# Substitutions in a nanobody against a bacterial AbiEi antitoxin

Target, a bacterial AbiEi antitoxin and transcriptional regulator (possibly a single domain): MLLEDGTLKKLSQGLYYYPKITAFGDSPPKEDQLVRSFLKDDRFLLTSPNTYNRLGIGTTQLYNKRTVYNHKRHGEFKLGTRIFDFRMKAHFPKQLTPEFLLVDLVNNLDALGEDKQLILKNVLDKAKNMNTKKLIKSISAYGSIKAKKVFEPLL

Starting nanobody: QVQLVESGGGLVQAGGSLRLSCAASGRTIDDYDMGWFRQAPGKERESVAAIWWSEGSTHYADSVKGRFTISRDNSKNTVYLQMNSLKPEDTAVYYCAALGDGYDSRGKRDDYWGQGTQVTVSS

Modelled complex:
């Protein structure tokens, strides 16, 4: 009993036993539970720089750490065998969106092992093809000073 | 880079007030998110209050809402924590932090922490 399995599922809704826990995604339920137990708070966003690769704009690097946007802890903490980088932030969405990921990528670009000028060019090209209202909201809510300057020509 | 020095801690009776200051040097802090954190013996360091650079909005831990007020004075490169109606449970070492958005050249987060100031609230 494995992939479909070891967990309860109601196909149409996704349940606590999410099939992608088996390495289909970046935040398997076990990591989510570790973070929730450590924070004692359900308000957080567990993500990873690896999620930027989903944007299709040329990021290629793989990273072995997780980022947790939250309201209670700040700094690196080892939970089990993994290192989680807790970042205390005023605002973050409940779930990842392409608009958030694009803004978050720009926020964190200096820390990535990517070609910054090439990625920034591709970011602007991607932004032109996104929903403008959603992107503007994400820039306003989640963008750093640098990110807001990067997106300014499009607004 | 940024050096943070806290002051204003001390011993105070329950119900009393203290005002903590966090003076920054080396760089201006007007584009940093700033926070006060505290650590009681045997506990993990936790956030108490934060003030966000963009709109000056603030965040408070539930245990201090209505009693503590964070503020900043960018002309003095200083952040404050006004603590009123103090309780023995507020006893801790209080740390000021500048929460950076990026990484330094060694791949570490660009965060700065003060050395801490002791606050002791007696009953």
């Amino acid at each position: 009993m494995l992939l479909e399995d070891g967990t309860l599922k109601k196909l149409s809704q996704g349940l606590y036993y999410y099939p992608k826990i088996t390495a289909f995604g970046d935040s398997p339920p076990k990591e989510d539970q570790l973070v929730r137990s450590f924070l004692k708070d359900d308000r957080f966003l567990l993500t990873s720089p690896n999620t930027y690769n989903r944007l299709g704009i040329g990021t290629t690097q793989l990273y072995n750490k997780r980022t947790v946007y939250n309201h209670k802890r700040h700094g690196e903490f080892k939970l089990g065998t993994r290192i989680f980088d807790f970042r205390m932030k005023a605002h973050f969405p409940k779930q990842l969106t392409p608009e958030f990921l694009l803004v978050d990528l720009v926020n964190n670009l200096d820390a990535l092992g990517e070609d910054k000028q090439l990625i920034l060019k591709n970011v602007l090209d991607k932004a032109k093809n996104m929903n403008t209202k959603k992107l503007i909201k994400s820039i306003s809510a989640y963008g750093s000073i640098k990110a807001k300057k990067v997106f300014e020509p499009l607004l | 880079q940024v050096q943070l020095v806290e002051s204003g801690g001390g011993l105070v009776q329950a119900g009393g007030s203290l005002r903590l200051s966090c003076a920054a040097s080396g760089r201006t802090i007007d584009d940093y998110d700033m926070g006060w954190f505290r650590q009681a013996p045997g506990k993990e360091r936790e956030s108490v209050a934060a003030i966000w650079w963009s709109e000056g909005s603030t965040h408070y831990a539930d245990s201090v809402k209505g009693r503590f007020t964070i503020s900043r004075d960018n002309s003095k490169n200083t952040v404050y924590l006004q603590m009123n109606s103090l309780k023995p449970e507020d006893t801790a070492v209080y740390y000021c932090a500048a929460l950076g958005d990026g990484y330094d050249s060694r791949g570490k987060r660009d965060d700065y922490w003060g050395q801490g100031t002791q606050v002791t609230v007696s009953s």

The site spans the target's His71–His74 loop, the stretch from Asp85 to His91, and helical patches around Asn108 and Ile145. The nanobody's framework meets the loop, CDR2 lays Trp52 across Met88–Ala90 and Trp53 against Ile145, and CDR3 forms salt bridges with Asp85, Arg87 and Lys89. Numbering is sequential along each chain and follows no antibody scheme.

All structures here are predicted, and every effect on binding is a computed judgment of the modelled interface, not a measurement. Each mutant is built on, and compared with, the best design so far, called the working design.

## 1. Ser54Ile

Ser54, in the nanobody's CDR2, has no stable contact with the target. The mutant ranks lower and is dropped. It cannot be placed reliably on the target, so contacts offer no explanation, though a branched hydrophobic side chain may suit this spot poorly.

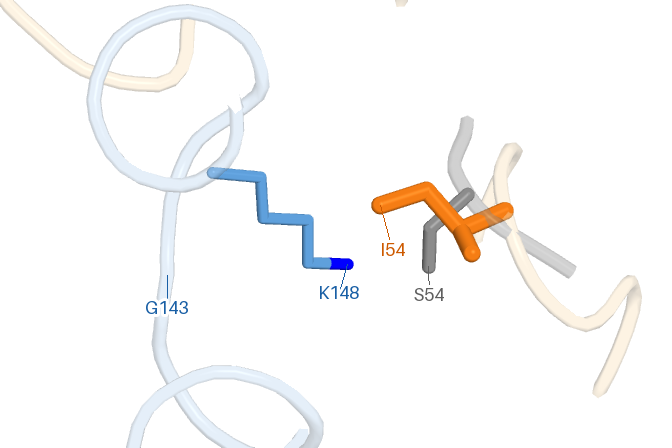
Ser54Ile near target Gly143 and Lys148, with the old side chain gray, the new one orange and target residues blue. In every panel, a dashed line is a polar contact in that particular model; some don't hold up in repeat predictions, and the text doesn't count them.

## 2. Ser54Lys

The same unengaged serine becomes a long, positively charged lysine. This mutant is predicted to bind better and becomes the working design. Lys54 hydrogen-bonds to the backbone of target Ser140, and its reach probably outweighs the like charge of target Lys148 nearby. In CDR3, Asp101 trades its salt bridge with target Lys89 for a hydrogen bond to the Ile145 backbone, and Gly100 loses its backbone bond to Arg87.

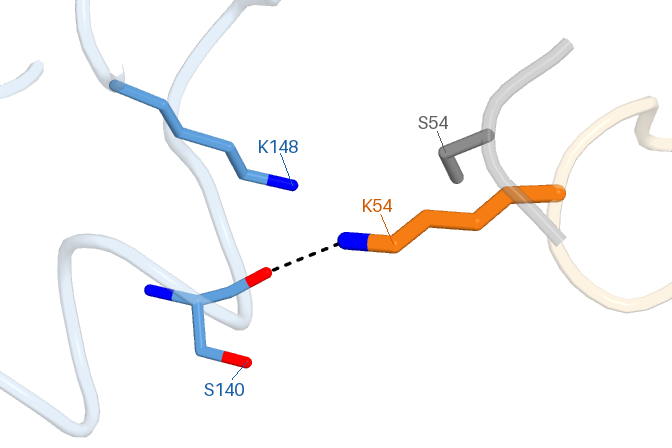
Ser54Lys with target Ser140 and Lys148.

## 3. Leu99Ile/Gly100Glu

In CDR3, Leu99 rests against target His74, while Gly100 only grazes Arg87 and Lys89. The pair ranks far lower and is discarded. Ile99 still meets His74, but Glu100 finds no salt bridge, and the nanobody's Ser47 and Asp101 lose hydrogen bonds to the target backbone. Either branching at 99 or a side chain at 100 could distort the loop.

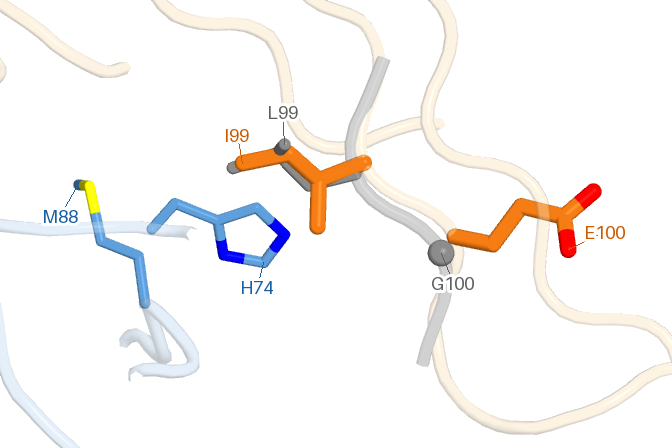
Leu99Ile/Gly100Glu with target His74 and Met88.

## 4. Glu55Met/Gly100Trp

Glu55 in CDR2 touches and hydrogen-bonds to target His91; Gly100 lies lightly against Arg87 and Lys89. The combination is predicted to be severely damaging. Met55 keeps the contact without the hydrogen bond, and Trp100 bonds to Arg87 only through its backbone. Lys54 also loses its bond to target Ser140. The two substitutions' effects cannot be separated.

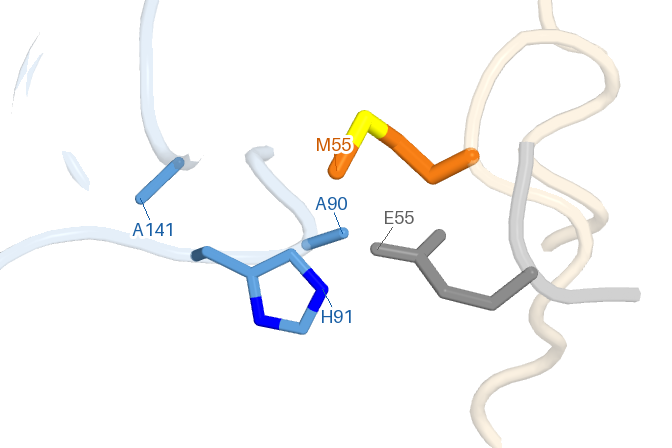
Glu55Met with target Ala90, His91 and Ala141.

## 5. His59Leu/Asp111Tyr

His59 in CDR2 sits against target His71 and hydrogen-bonds to its backbone, and Asp111 in CDR3 bonds to His74. Replacing both gives a far lower ranking, with no dependable binding position. Leucine cannot make the histidine's bond, and tyrosine is much larger than aspartate, so either could disrupt the hold on this target loop.

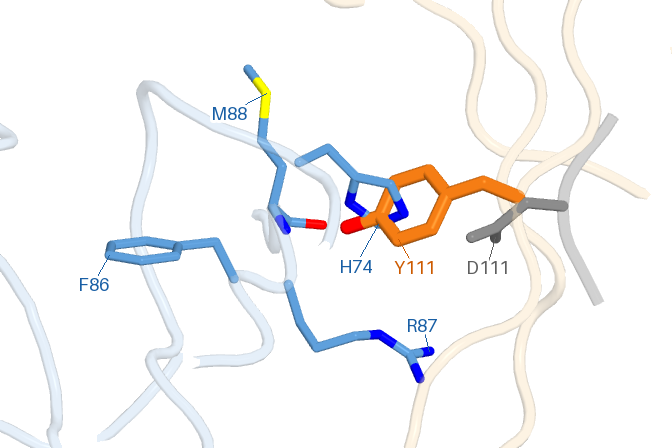
Asp111Tyr, laid onto the earlier design's pose, with target His74, Phe86, Arg87 and Met88.

## 6. Asp101Gly/Tyr103Ser

The nanobody's Asp101 touches target Ser144 and bonds to the Ile145 backbone, while Tyr103 lies against Asn108 and Ala111. Predicted binding is worse, and neither substitution is kept. The nanobody shifts, with Gly101 bonding through its backbone to target Lys89 and Ser103 only brushing Ser144 and Ile145. Shrinking both side chains probably deprives CDR3 of support against the helices.

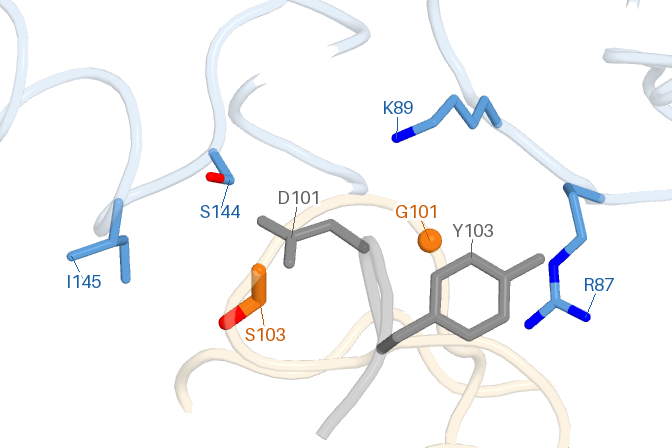
Asp101Gly/Tyr103Ser, with the old binder laid onto the new pose, near target Arg87, Lys89, Ser144 and Ile145.

## 7. Gly102Glu/Tyr103Phe

Gly102 in CDR3 makes marginal contact with target Arg87 and Asn107, and Tyr103 meets Asn108 and Ala111. The pair is predicted to be tolerated, ranking about level, so the working design stays. Glu102 reaches target Lys146, and Phe103 adds Asp110 to the ring's contacts, while Asp101 loses its bond to Ile145. Gains and losses may cancel.

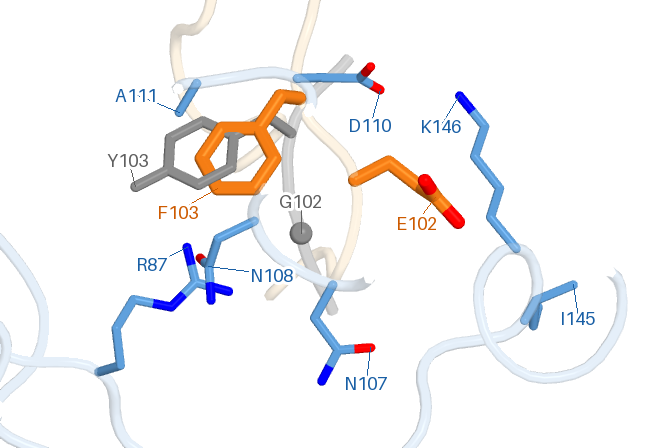
Gly102Glu/Tyr103Phe with target Asn108, Asp110, Ala111 and Lys146.

## 8. Gly100Leu

The nanobody's Gly100, at the fringe of target Arg87 and Lys89, is changed on its own. The mutant is predicted to bind much worse. Leu100 has no lasting target contact, and neighboring Asp101 leaves target Ser144 and Ile145 for Lys89. The loop may need a backbone shape that glycine adopts more easily than other residues.

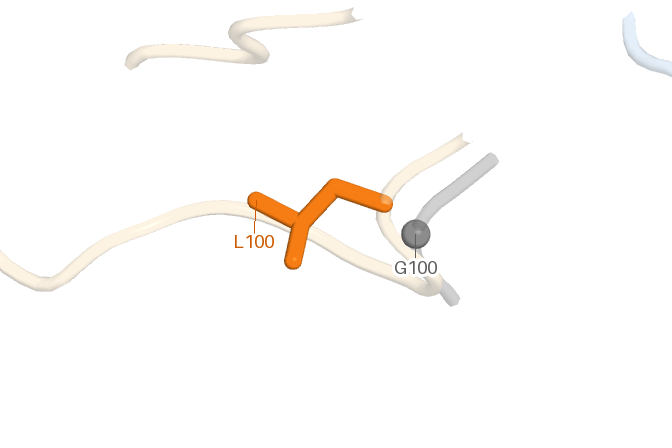
Gly100Leu, with no target residue close enough to be drawn.

## 9. Gly100Gln/Arg109Leu

Alongside the lightly engaged Gly100, this mutant replaces CDR3's Arg109, which forms a salt bridge with target Asp85 and leans on Arg87. It ranks far below the working design. Gln100 makes a backbone hydrogen bond to Arg87, and Leu109 keeps contact with that residue but cannot pair with Asp85. Both the lost charge and the lost glycine may contribute.

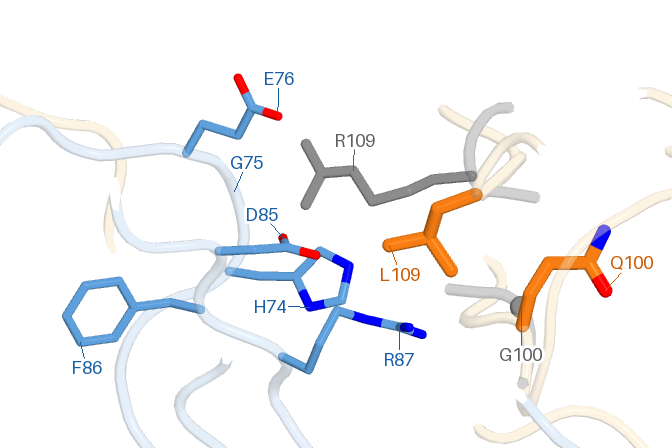
Gly100Gln/Arg109Leu with target His74, Asp85 and Arg87.

## 10. Arg109Leu

Here the nanobody's Arg109, partner of target Asp85, is replaced with Gly100 left intact. The substitution is predicted to be damaging, though less so than the preceding pair, suggesting that Gln100 carried its own cost. Leu109 lies against target His74, Gly75 and Arg87. These contacts and new polar ones elsewhere in CDR3 apparently fail to offset the lost salt bridge and a loosening of CDR2.

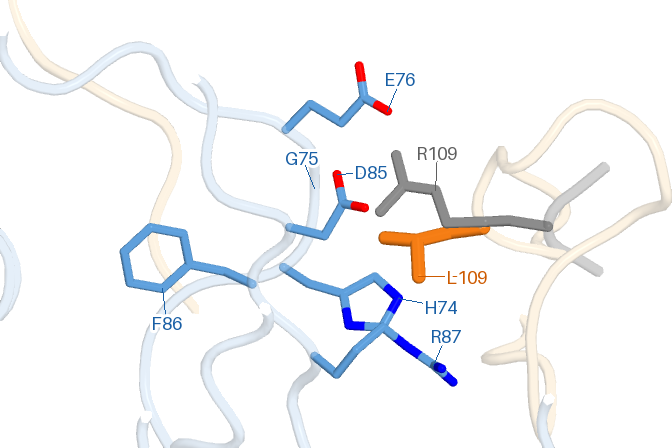
Arg109Leu with target His74, Gly75, Asp85 and Arg87.

## 11. Ser57Thr/Tyr103Phe

Ser57 in CDR2 has no persistent target contact, and Tyr103 rests on target Asn108 and Ala111. Together the substitutions are predicted to be advantageous, and both enter the working design. Thr57 remains unengaged, while Phe103 again extends to target Asp110. The ring may seat better without its hydroxyl, but Phe103 brought no net gain alongside Glu102, and Thr57 could act indirectly, so neither earns sole credit.

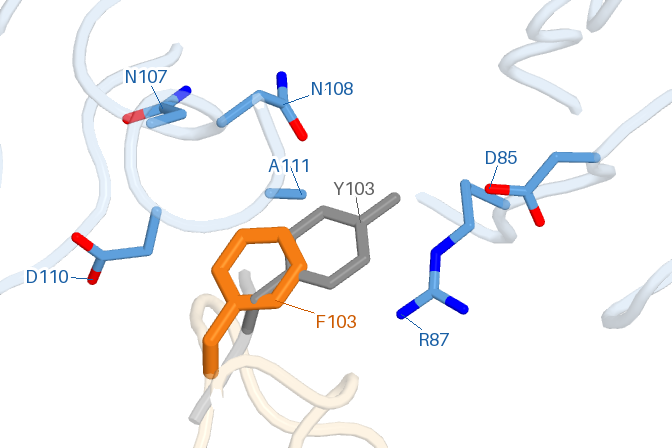
Tyr103Phe with target Asn108, Asp110 and Ala111.

## 12. Glu55Gln/Asp111Ser

The nanobody's Glu55 hydrogen-bonds to target His91, and Asp111 bonds to His74 and forms a salt bridge with Arg87. This mutant ranks lower and is set aside. Gln55 keeps the His91 bond, and Ser111 hydrogen-bonds to both His74 and Arg87. The missing charge opposite Arg87 is a plausible cause, although neither substitution is tested alone.

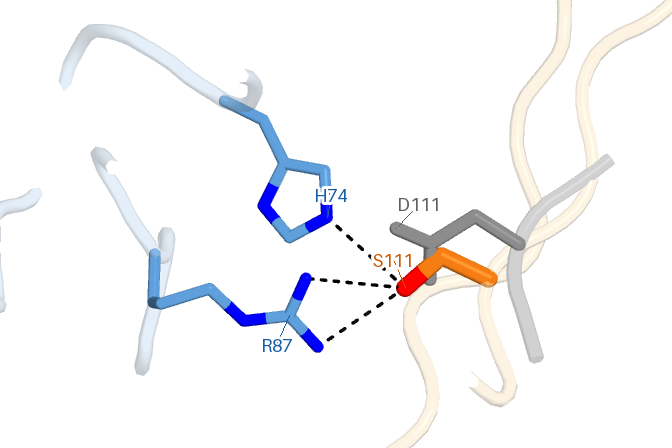
Asp111Ser with target His74 and Arg87.

## 13. Gly107Asn

Gly107 in CDR3 just skims target Asp110. With asparagine there, the nanobody is predicted to bind worse. Asn107 hydrogen-bonds to the Asp110 backbone and Phe103 gains contacts, but the whole nanobody moves. Its Glu44 loses target Arg73 and Phe77, and Lys54 loses Ser140, so the local gain seems to come at the expense of distant contacts.

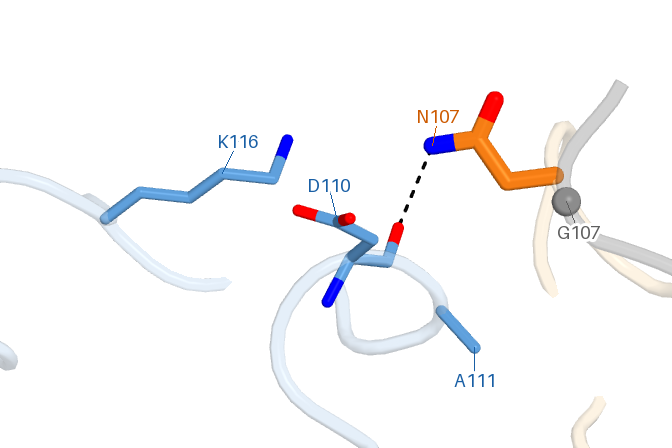
Gly107Asn with target Asp110, Ala111 and Lys116.

## 14. Phe103Leu

The nanobody's Phe103 covers target Asn108, Asp110 and Ala111. Leucine in its place ranks lower. It reaches only Ala111, and the nanobody's Arg109 loses its hydrogen bond to Asn108. This patch appears to prefer a broad, flat ring to a smaller aliphatic group.

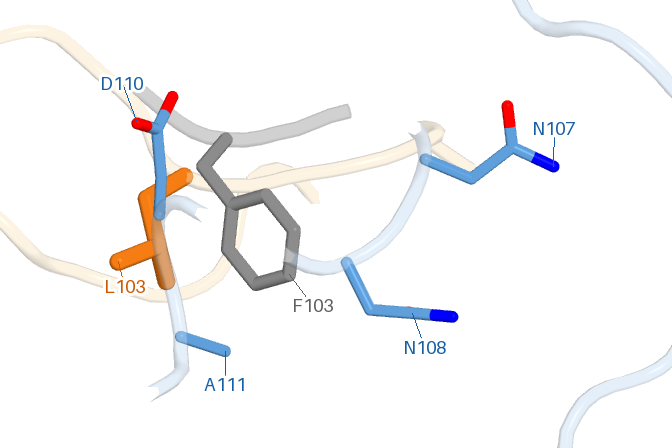
Phe103Leu with target Asn107, Asn108, Asp110 and Ala111.

## 15. Gly100Phe

An aromatic ring is introduced at the nanobody's Gly100, which remains in faint contact with target Arg87 and Lys89. The predicted damage is large. Phe100 bonds to Arg87 only through its backbone, while Lys54, Asp101 and Arg109 lose hydrogen bonds to target Ser140, Ile145 and Asn108, respectively. As with leucine, the side chain seems to disturb the interface without adding useful contact.

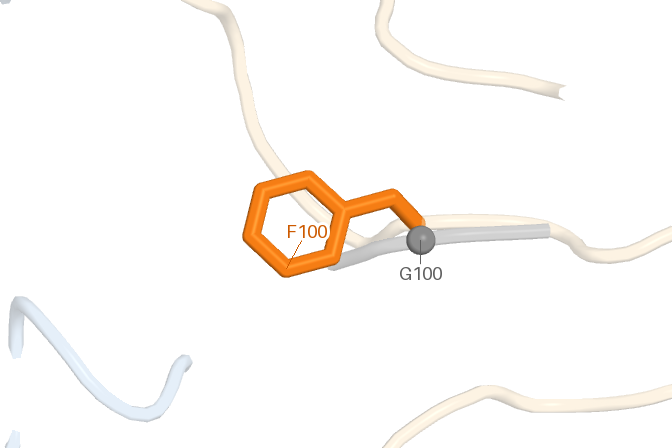
Gly100Phe, with no target residue near enough to be shown.

## 16. Arg109Ala

In the working design, Arg109 pairs with target Asp85, hydrogen-bonds to Asn108 and lies along Arg87 despite their like charge. Cutting it back to alanine ranks far lower. Ala109 scarcely reaches Arg87, and Phe103 loses target Asp110. Leucine, which preserved the Arg87 contact in an earlier design, cost less, suggesting that both length and charge matter.

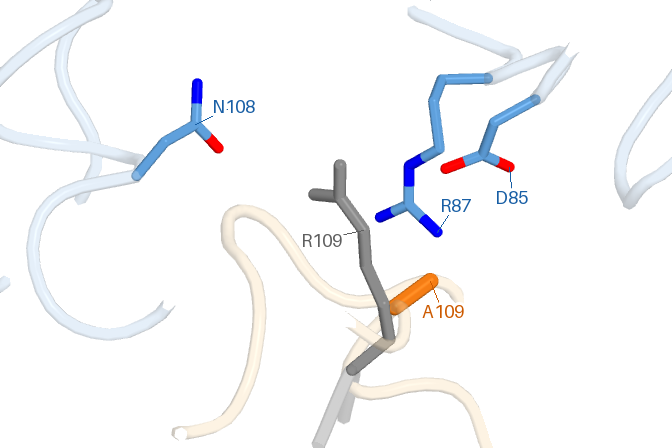
Arg109Ala with target Asp85, Arg87 and Asn108.

## 17. Glu55Gln/Leu99Trp

The nanobody's Glu55 hydrogen-bonds to target His91, and Leu99 touches His74. The mutant ranks higher and becomes the working design. Gln55 settles against target Ala90 and His91, while Trp99 spans His74 and Met88 and hydrogen-bonds to the Met88 backbone. Asp101 gives up its bond to Ile145. Tryptophan's broad ring and hydrogen-bond donor offer a plausible explanation, but its contribution is not isolated from that of Gln55.

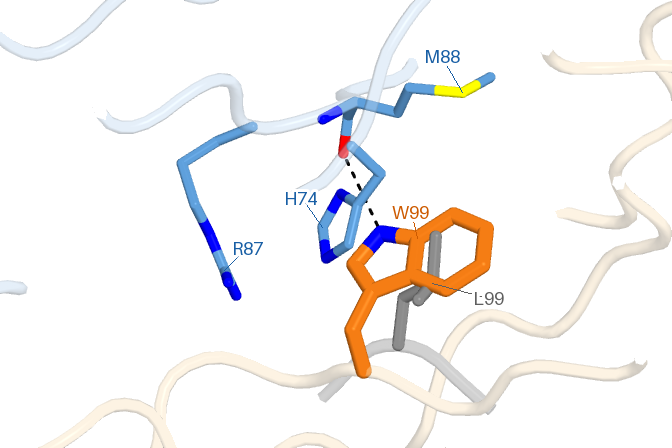
Leu99Trp with target His74, Arg87 and Met88.

## The resulting design

The best design carries Ser54Lys/Glu55Gln/Ser57Thr/Leu99Trp/Tyr103Phe. It ranks far above the starting nanobody, and its interface is predicted with confidence.

Final nanobody: QVQLVESGGGLVQAGGSLRLSCAASGRTIDDYDMGWFRQAPGKERESVAAIWWKQGTTHYADSVKGRFTISRDNSKNTVYLQMNSLKPEDTAVYYCAAWGDGFDSRGKRDDYWGQGTQVTVSS

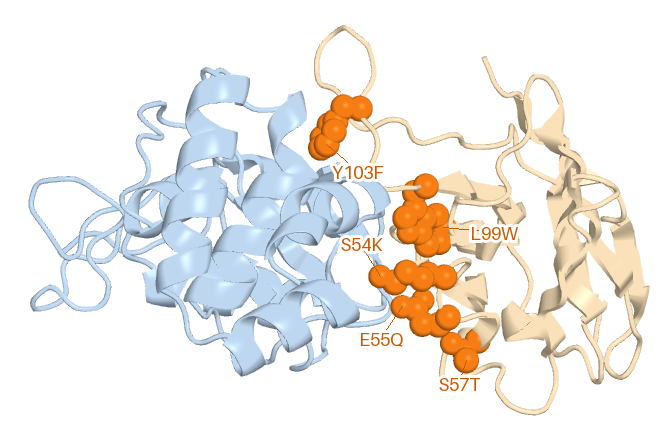
The whole final complex, with the target pale blue, the nanobody pale orange and side chains that differ from the start as orange spheres.

## What the predictions favor against this target

The predictions favor aromatic side chains around target His74 and Met88, supplied by the nanobody's Phe37, Trp52, Trp99 and Trp113. Another ring, at position 103, suits the Asn108–Ala111 patch. Framework residues Glu44, Arg45 and Ser47, together with His59, hydrogen-bond to the target's His71–Arg73 segment, though none was varied alone.

The target's Asp85 and Arg87 are best met by complementary charges: a long arginine at 109 and, on less direct evidence, aspartate at 111. At position 54, lysine is favored, apparently because it reaches the target backbone, at Gly143 in the final model. Glutamine at 55 and threonine at 57 are supported only in combination with other substitutions.

Above all, the predictions favor keeping Gly100, since every mutant that replaces it ranks far lower, whether the new side chain is acidic, polar, aliphatic or aromatic. They also argue against isoleucine at 54, smaller side chains at 103 or 109, and asparagine at 107, where a new hydrogen bond comes with a displaced nanobody.